# Substitutions at the interface between an antibody Fv and a PemK/MazF family toxin

A phenylalanine projects from a helix near the C terminus of the target, a PemK/MazF family toxin of a bacterial type II toxin-antitoxin system. In the starting antibody Fv, aromatic side chains of the heavy chain gather around this ring, while the light chain lies along a neighbouring target loop. All structures and binding outcomes described here are predictions, with no experimental measurement behind them.

Target sequence: MRRGEVWWAELPQPAGRRPVVLLSRDAAYKVRTSVTVGLITRTMRAIPVEAPLSTKDGMSQQCVANLDDILTIPKTRLVERITTLSSQKMSAIGKAIFFALDLKP

Starting Fv: VH: EVQLVQSGAEVKKPGSSVKVSCKASGGNFSDSSISWVRQAPGQGLEWMGAIFIFFNETNYAQKFQGRVTITADESTSTAYMELSSLRSEDTAVYYCARVDFDGEGETYWGQGTLVTVSS VL: NFMLTQPHSVSESPGKTVTISCTRSSGDIGSSAVQWYQQRPGSAPTTVIYENSKRASGVPDRFSGSIDSSSNSASLTISGLKTEDEADYYCQSYDVDTKSQIFGGGTKLTVL

This is the structural model for those sequences.
């Protein structure tokens, strides 16, 4: 597990089985039982908390990382890796996190 | 309550520039986007570009690239659209449209600004 | 950019139901949220539907929005038509590849 991987996660209802992007530092996956992730959803609203993802990123369809939905979950809820995002895509996700958490650059 | 008030109508000569203002009230201006959309007489809505104010990031429609400049002044909660090298085909009503990302996500529209380009 | 195609005009009688279509030319209709705007003659547009199916503030529940993956389209449905519904209607979505808003050509609704 590394930052920038996308995994299927088993989340509590109503979310259920959802793709998530791994946001924790790489070292956290070795030493921590829980890690921080961002939820991925299907419909893009074109708002700054969203980073678009597509089949070019290894997703099955167009979708969006929604950084209003940041969660800390047990690693045991991560069941299957889907893909690994590029550094450029992770930069876009970082920008969305800055907006979502009111972190002025 | 979110409200957008635009500057008044303008009559311009071909080759000149126009700068339309859009003053926002309500919500958090920094947490919004402002789009500029125009409508020529008897025509549909045409998107020109937008600014995401938090990052000061602009995107322009290909048709207007190089002629349009969209800016925002956070101290006055005002967005601006400047269109240069005006032609008669630029005669239109120019609207600003705001999405407040802290709100429900619906779009709010200004009253429109008529720009007439004639000799 | 993809295109959004709307019928040029539709008409229907008061009390009836009308559906205005908005067909996306490429890519999935469901990949970006669809908005619907109403514009009465001489007025600025106002939002009636956002995020595919959510009604804007103050919009009556006889307005509804939906999307259909099989036809790659969005629809605005107005039931119990009133003469005040006579207006131009525009759909709008977002093209992620060009970072552009895309407007449909508009539909004139006549209530006869």
């Amino acid at each position: 597990m590394r930052r920038g991987e996308v995994w299927w996660a088993e989340l509590p209802q109503p979310a259920g089985r959802r793709p998530v992007v791994l946001l924790s530092r790489d070292a956290a996956y070795k030493v921590r039982t829980s890690v921080t992730v961002g939820l991925i959803t299907r419909t893009m609203r074109a708002i700054p908390v969203e980073a678009p993802l597509s089949t070019k990123d290894g997703m099955s369809q167009q979708c969006v990382a929604n950084l209003d939905d940041i969660l800390t979950i047990p690693k045991t809820r991560l069941v299957e890796r889907i893909t690994t995002l590029s550094s450029q895509k992770m930069s876009a996700i970082g920008k969305a996190i800055f907006f979502a958490l009111d972190l002025k650059p | 309550e979110v409200q957008l008030v635009q500057s008044g109508a303008e009559v311009k000569k071909p080759g000149s520039s126009v700068k339309v203002s859009c003053k926002a009230s309500g919500g958090n201006f920094s947490d919004s986007s402002i789009s500029w959309v125009r409508q020529a007489p008897g025509q549909g809505l045409e998107w020109m570009g937008a600014i995401f104010i938090f990052f000061n990031e602009t995107n322009y429609a290909q048709k207007f690239q190089g002629r349009v400049t969209i800016t925002a002044d956070e101290s006055t909660s005002t967005a601006y659209m400047e269109l240069s090298s005006l032609r008669s085909e630029d005669t239109a009503v120019y609207y600003c449209a705001r999405v407040d990302f802290d709100g429900e996500g619906e779009t709010y529209w200004g009253q429109g600004t008529l720009v007439t380009v004639s000799s | 950019n993809f295109m959004l195609t709307q019928p040029h005009s539709v008409s229907e009688s008061p009390g009836k139901t009308v559906t205005i279509s908005c067909t996306r030319s490429s890519g999935d209709i469901g990949s970006s949220a669809v908005q619907w705007y109403q514009q009465r003659p001489g007025s600025a547009p106002t939002t009636v539907i956002y995020e595919n199916s959510k009604r804007a503030s103050g919009v009556p529940d006889r307005f509804s929005g939906s999307i259909d993956s099989s036809s790659n389209s969005a629809s605005l449905t107005i039931s119990g038509l009133k003469t005040e519904d006579e207006a131009d209607y525009y759909c709008q979505s977002y093209d992620v590849d060009t970072k552009s808003q895309i407007f449909g050509g508009g539909t004139k609704l006549t209530v006869l």

Residues are numbered sequentially along each chain, not by an antibody numbering scheme. The target's phenylalanine is F99, which shares its helix with K95 and F98 and is followed by a tail bearing D102 and K104. The neighbouring loop presents T43, M44, R45, A46, I47 and P48. Each round modifies the baseline, the best design up to that point, and is judged against it.

## Round 1: light-chain E51M

The light-chain substitution E51M lowers predicted affinity. In the starting design, this CDR-L2 glutamate rests against target R45 and forms a salt bridge with it. Methionine offers similar reach without the charge, so the lost pairing is a plausible cause, although the variant's complex is too uncertain to confirm this. E51 is retained.

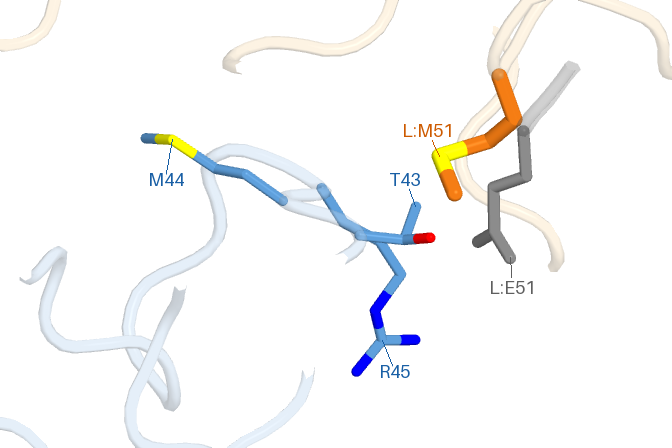
Light-chain E51M beside target T43, M44 and R45, with the old side chain in gray, the new one in orange and target residues in blue. These views use one predicted model apiece and draw its polar contacts as dashes; a bond that most other predictions lack is treated as absent in the text.

## Round 2: heavy-chain F54I

With heavy-chain F54I, predicted binding is weaker. The original ring, in CDR-H2, lies against target F99 and K104. No reliable arrangement emerges for the variant, but a shorter, β-branched isoleucine would presumably cover less of the target's ring and lysine stem. The baseline is unchanged.

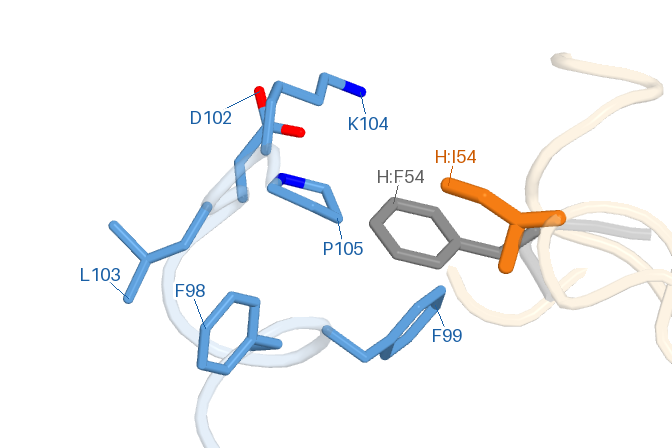
Heavy-chain F54I with target F98, F99 and the tail from D102 to P105.

## Round 3: heavy-chain F52I

The Fv carrying heavy-chain F52I is predicted to bind much more tightly. Phenylalanine at this CDR-H2 position packs against target P48, whereas isoleucine only grazes it, so the contacts alone do not explain the gain. One possibility is that the smaller side chain lets the surrounding aromatic residues settle more comfortably. F52I enters the baseline.

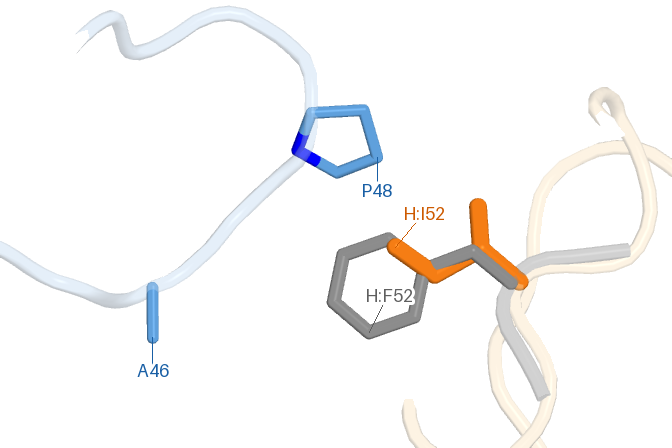
Heavy-chain F52I near target A46 and P48.

## Round 4: heavy-chain F101L

Heavy-chain F101L is predicted to be strongly deleterious. From CDR-H3, F101 touches I47 and P48 in the target loop as well as F99 in the helix, joining the two parts of the site. The leucine variant cannot be placed on the target with confidence. Since leucine is also hydrophobic, the result suggests that spanning this gap takes the breadth of a ring. F101 stays.

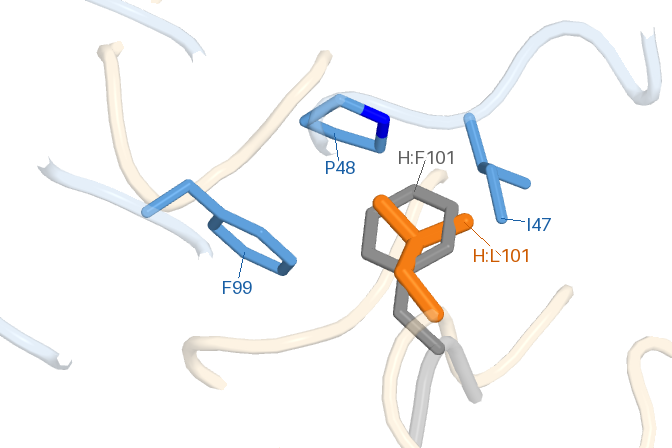
Heavy-chain F101L among target I47, P48 and F99.

## Round 5: heavy-chain F55Y + light-chain V96Q

Predicted affinity is lower for heavy-chain F55Y + light-chain V96Q. In CDR-H2, F55 lies against target K95 and F99. Tyrosine keeps the K95 contact and adds a hydrogen bond to that residue's backbone, but it meets P48 in place of F99. In CDR-L3, glutamine touches target M44 and P52 just as valine does.

The cost could come from leaving F99 or from setting a polar amide against nonpolar residues, and the pair does not distinguish these explanations. Neither substitution is kept.

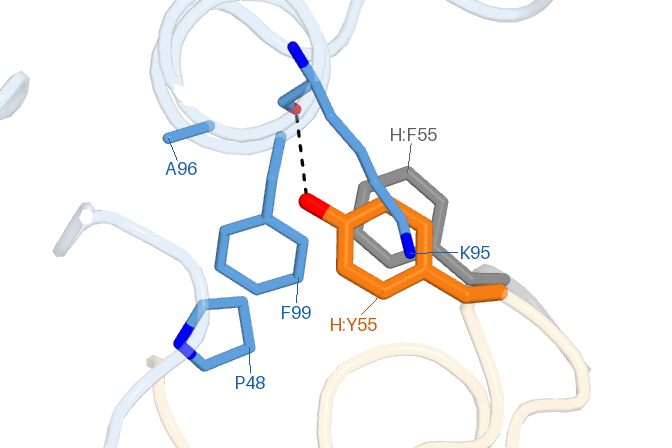
Heavy-chain F55Y with target P48, K95, A96 and F99.

## Round 6: heavy-chain F54L

Heavy-chain F54L makes predicted binding much weaker. In the current baseline, F54 contacts target F99, K104 and P105, while the leucine variant yields no dependable model of the complex. Both aliphatic replacements fall short of their respective baselines, which points to a need for the flat aromatic surface and argues against β-branching as the sole problem with isoleucine. The phenylalanine remains.

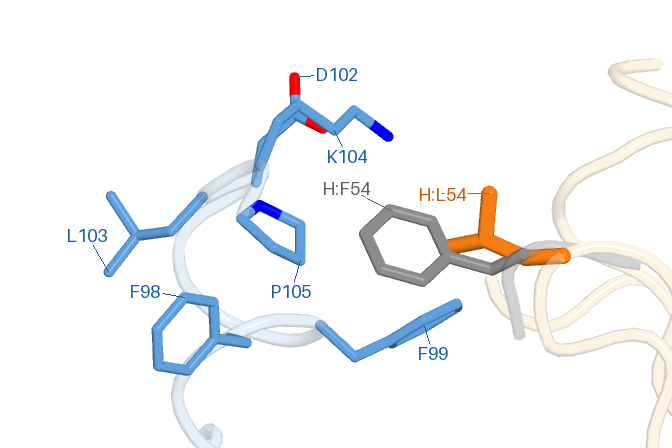
Heavy-chain F54L beside target F98, F99 and residues D102 to P105.

## Round 7: light-chain Y94F

The light-chain substitution Y94F is predicted to be neutral. Either ring at this CDR-L3 position sits against target M44 and A46, so the tyrosine hydroxyl appears to contribute little. With no clear advantage in the change, the baseline keeps Y94.

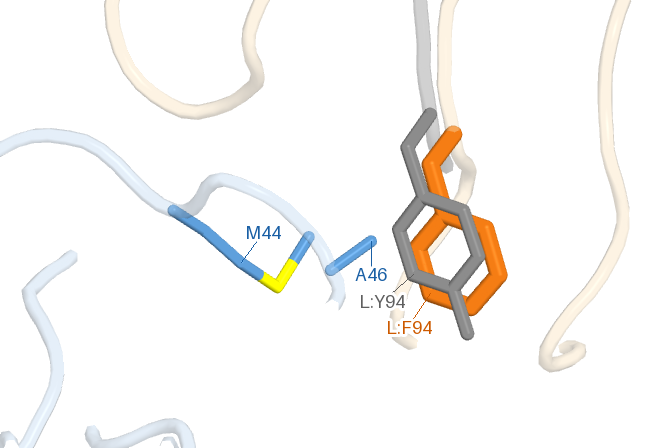
Light-chain Y94F next to target M44 and A46.

## Round 8: light-chain A33E

Predicted affinity is far lower with light-chain A33E. The CDR-L1 alanine forms a backbone-to-backbone hydrogen bond with target M44 and touches R45. Glutamate preserves only the R45 contact, and the disruption spreads along the light chain: G30 loses its backbone hydrogen bond to target T43, S31 loses its backbone pairing with M44, and E51 no longer rests on R45.

An acid near an arginine might seem complementary, but the larger side chain probably pushes apart two closely paired backbones. A33 is retained.

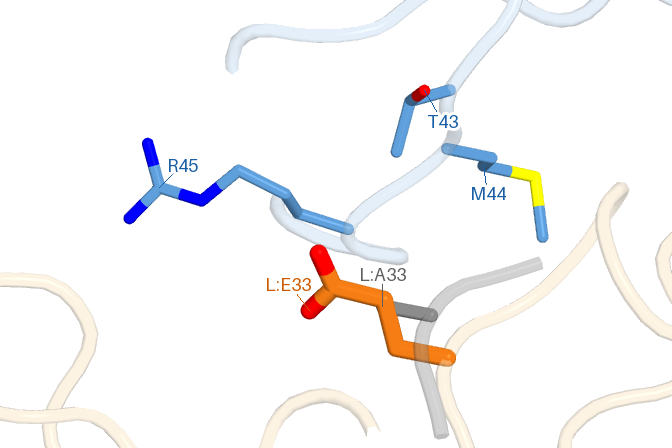
Light-chain A33E alongside target T43, M44 and R45.

## Round 9: heavy-chain D31R

Heavy-chain D31R strengthens predicted binding. The CDR-H1 aspartate makes only marginal contact with target F99 in the baseline. Arginine lies against F99, donates a hydrogen bond to its backbone and forms a salt bridge with target D102. The gain plausibly comes from exchanging a short acid near an acidic target residue for a long, positively charged side chain that can reach it. D31R is carried forward.

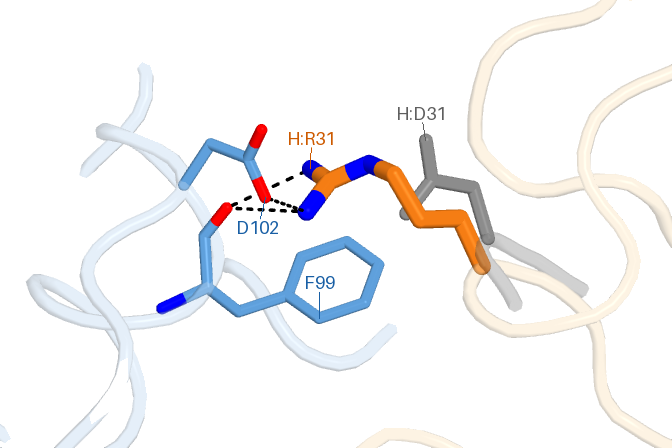
Heavy-chain D31R with target F99 and D102.

## Round 10: heavy-chain F55L + light-chain E51D

The combination heavy-chain F55L + light-chain E51D is predicted to bind much more weakly. Beforehand, heavy-chain F55 contacts target K95 and F99, and light-chain E51 leans on target R45. Afterwards, the binding geometry is too uncertain to describe. Each substitution conserves broad chemical character while shortening the side chain, so lost reach is a reasonable inference, though it cannot be assigned to either position. Both are discarded.

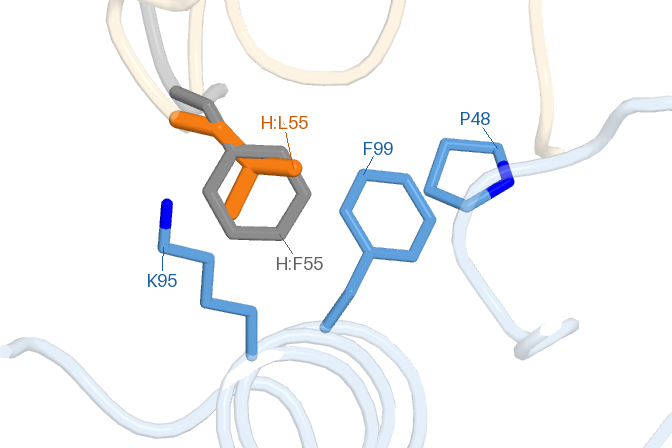
Heavy-chain F55L near target P48, K95 and F99.

## Round 11: heavy-chain R31L

Heavy-chain R31L sharply lowers predicted affinity. No trustworthy pose is available for the variant, but a leucine side chain can supply neither the salt bridge to target D102 nor the hydrogen bond to the backbone of F99. The value of arginine therefore seems to extend beyond its packing against F99 to its polar tip. R31 stays in the baseline.

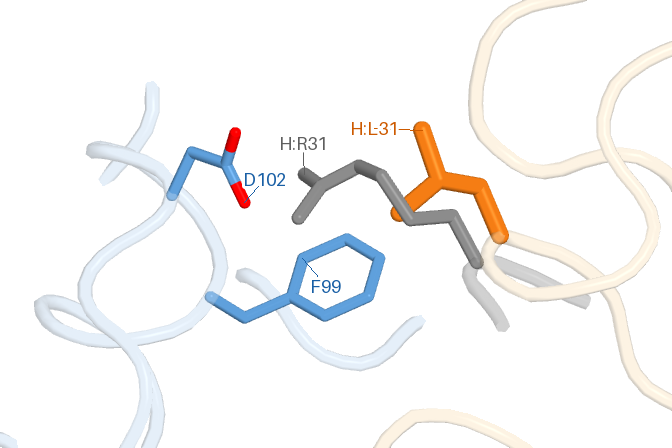
Heavy-chain R31L beside target F99 and D102.

## Round 12: light-chain S32V

Light-chain S32V is predicted to be beneficial. Serine at this CDR-L1 position brushes target T43 and M44, and valine makes similarly light contact with M44 and A46. Such a small change in contacts offers no clear explanation. Valine may better suit these nonpolar neighbours, or it may steady the backbone between light-chain S31 and A33. The baseline takes up S32V.

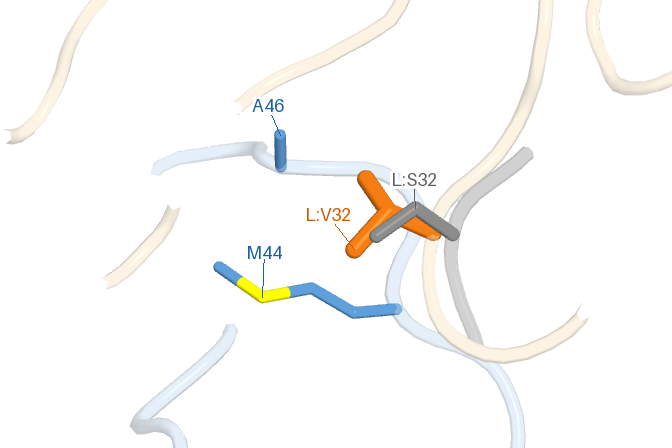
Light-chain S32V near target M44 and A46.

## Round 13: heavy-chain F55V

Predicted binding is much weaker after heavy-chain F55V. Where phenylalanine covers target K95 and F99, valine has no persistent contact with the target. Other heavy-chain interactions also lapse: R31 packing against target D102, F54 packing against F98, and the salt bridge from E57 to K95.

This substitution isolates position 55 and suggests that its ring helps seat the heavy chain on the helix. That reading fits the earlier pairs containing tyrosine and leucine, without proving the cause in either. F55 is kept.

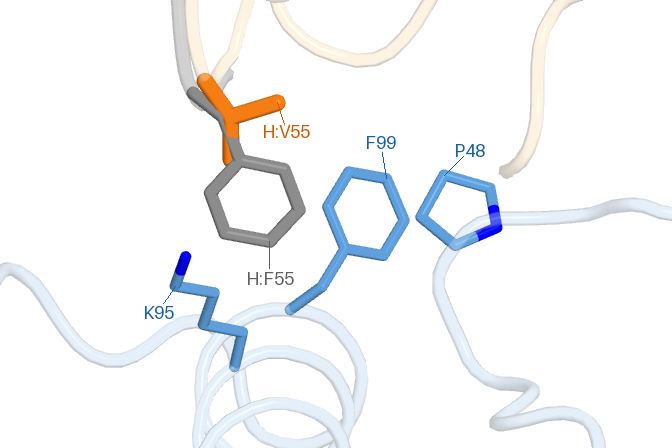
Heavy-chain F55V with target P48, K95 and F99.

## Round 14: heavy-chain G105L + light-chain Q101W

Heavy-chain G105L + light-chain Q101W gives higher predicted affinity. Neither original residue engages the target consistently. The new CDR-H3 leucine reaches target R45 and I47, and the CDR-L3 tryptophan meets A46. Elsewhere in the light chain, V32 and Y94 gain packing against target M44, as does A33 against R45.

The larger hydrophobic side chains appear to fill unused space along the target loop. Their separate contributions are unknown, and they enter the baseline together.

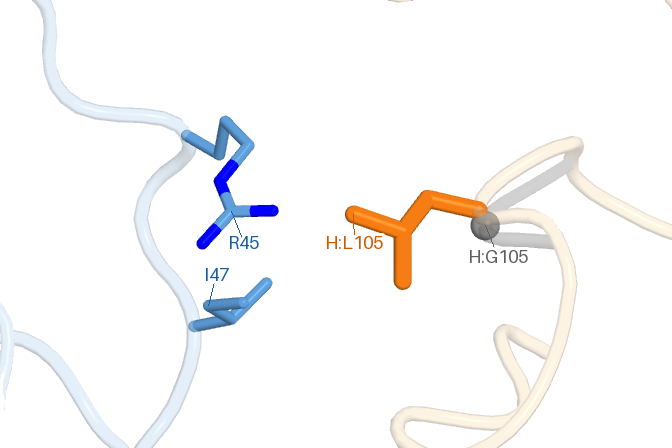
Heavy-chain G105L beside target R45 and I47.

## Round 15: light-chain Y94L

The light-chain Y94L variant is predicted to bind more weakly. Tyrosine lies against target M44 and A46, whereas leucine only skims A46, and light-chain A33 also loses its packing against target R45. Taken with the neutral phenylalanine substitution, this implies that the ring is the useful part of the residue. Y94 is retained.

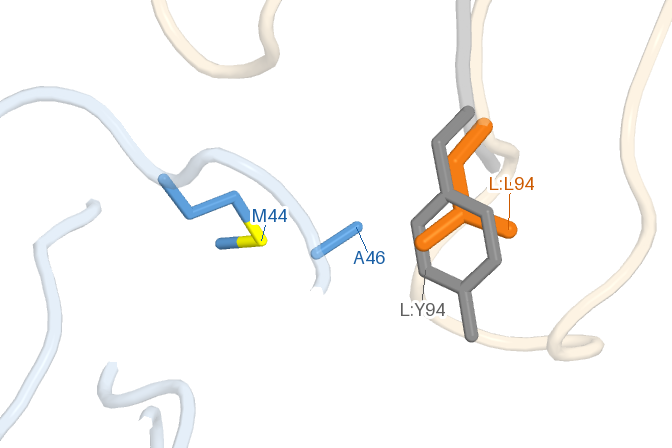
Light-chain Y94L with target M44 and A46.

## The resulting design

The best design overall is the baseline established in round 14, which carries heavy-chain D31R + F52I + G105L and light-chain S32V + Q101W. Its predicted affinity is much higher than that of the starting Fv, and its interface is modelled with confidence.

Final Fv: VH: EVQLVQSGAEVKKPGSSVKVSCKASGGNFSRSSISWVRQAPGQGLEWMGAIIIFFNETNYAQKFQGRVTITADESTSTAYMELSSLRSEDTAVYYCARVDFDGELETYWGQGTLVTVSS VL: NFMLTQPHSVSESPGKTVTISCTRSSGDIGSVAVQWYQQRPGSAPTTVIYENSKRASGVPDRFSGSIDSSSNSASLTISGLKTEDEADYYCQSYDVDTKSWIFGGGTKLTVL

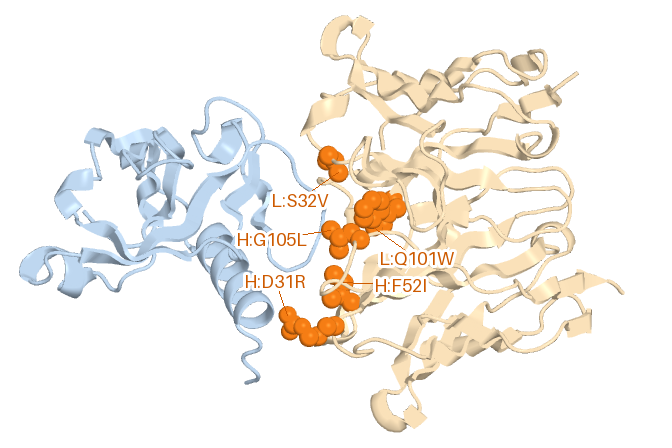
The whole final complex, with the target in pale blue, the binder in pale orange and the side chains that differ from the start as orange spheres.

## What the target asks of a binder

Around target F99, the predictions favor phenylalanine at heavy-chain positions 54, 55 and 101, with the last also reaching target I47 and P48. Complementary charges border this cluster: heavy-chain R31 pairs with target D102, and heavy-chain E57, which is never varied, pairs with K95. The preference for rings is local, since isoleucine is strongly favored over phenylalanine at heavy-chain position 52, beside target P48.

Along the target loop, the favored arrangement has light-chain G30, S31 and A33 hydrogen bonding through their backbones to target T43 and M44. The light chain does best with a small alanine at 33, valine at 32, glutamate at 51 beside target R45, and tyrosine or phenylalanine at 94. Heavy-chain L105 and light-chain W101, supported only as a pair, extend the hydrophobic cover over target R45 to I47.

The predictions argue against replacing the rings at heavy-chain 54, 55 and 101 or light-chain 94 with aliphatic side chains, against exchanging the charges of heavy-chain R31 or light-chain E51 for nonpolar groups, and against placing a longer, acidic residue at light-chain 33, where the binder and target backbones meet.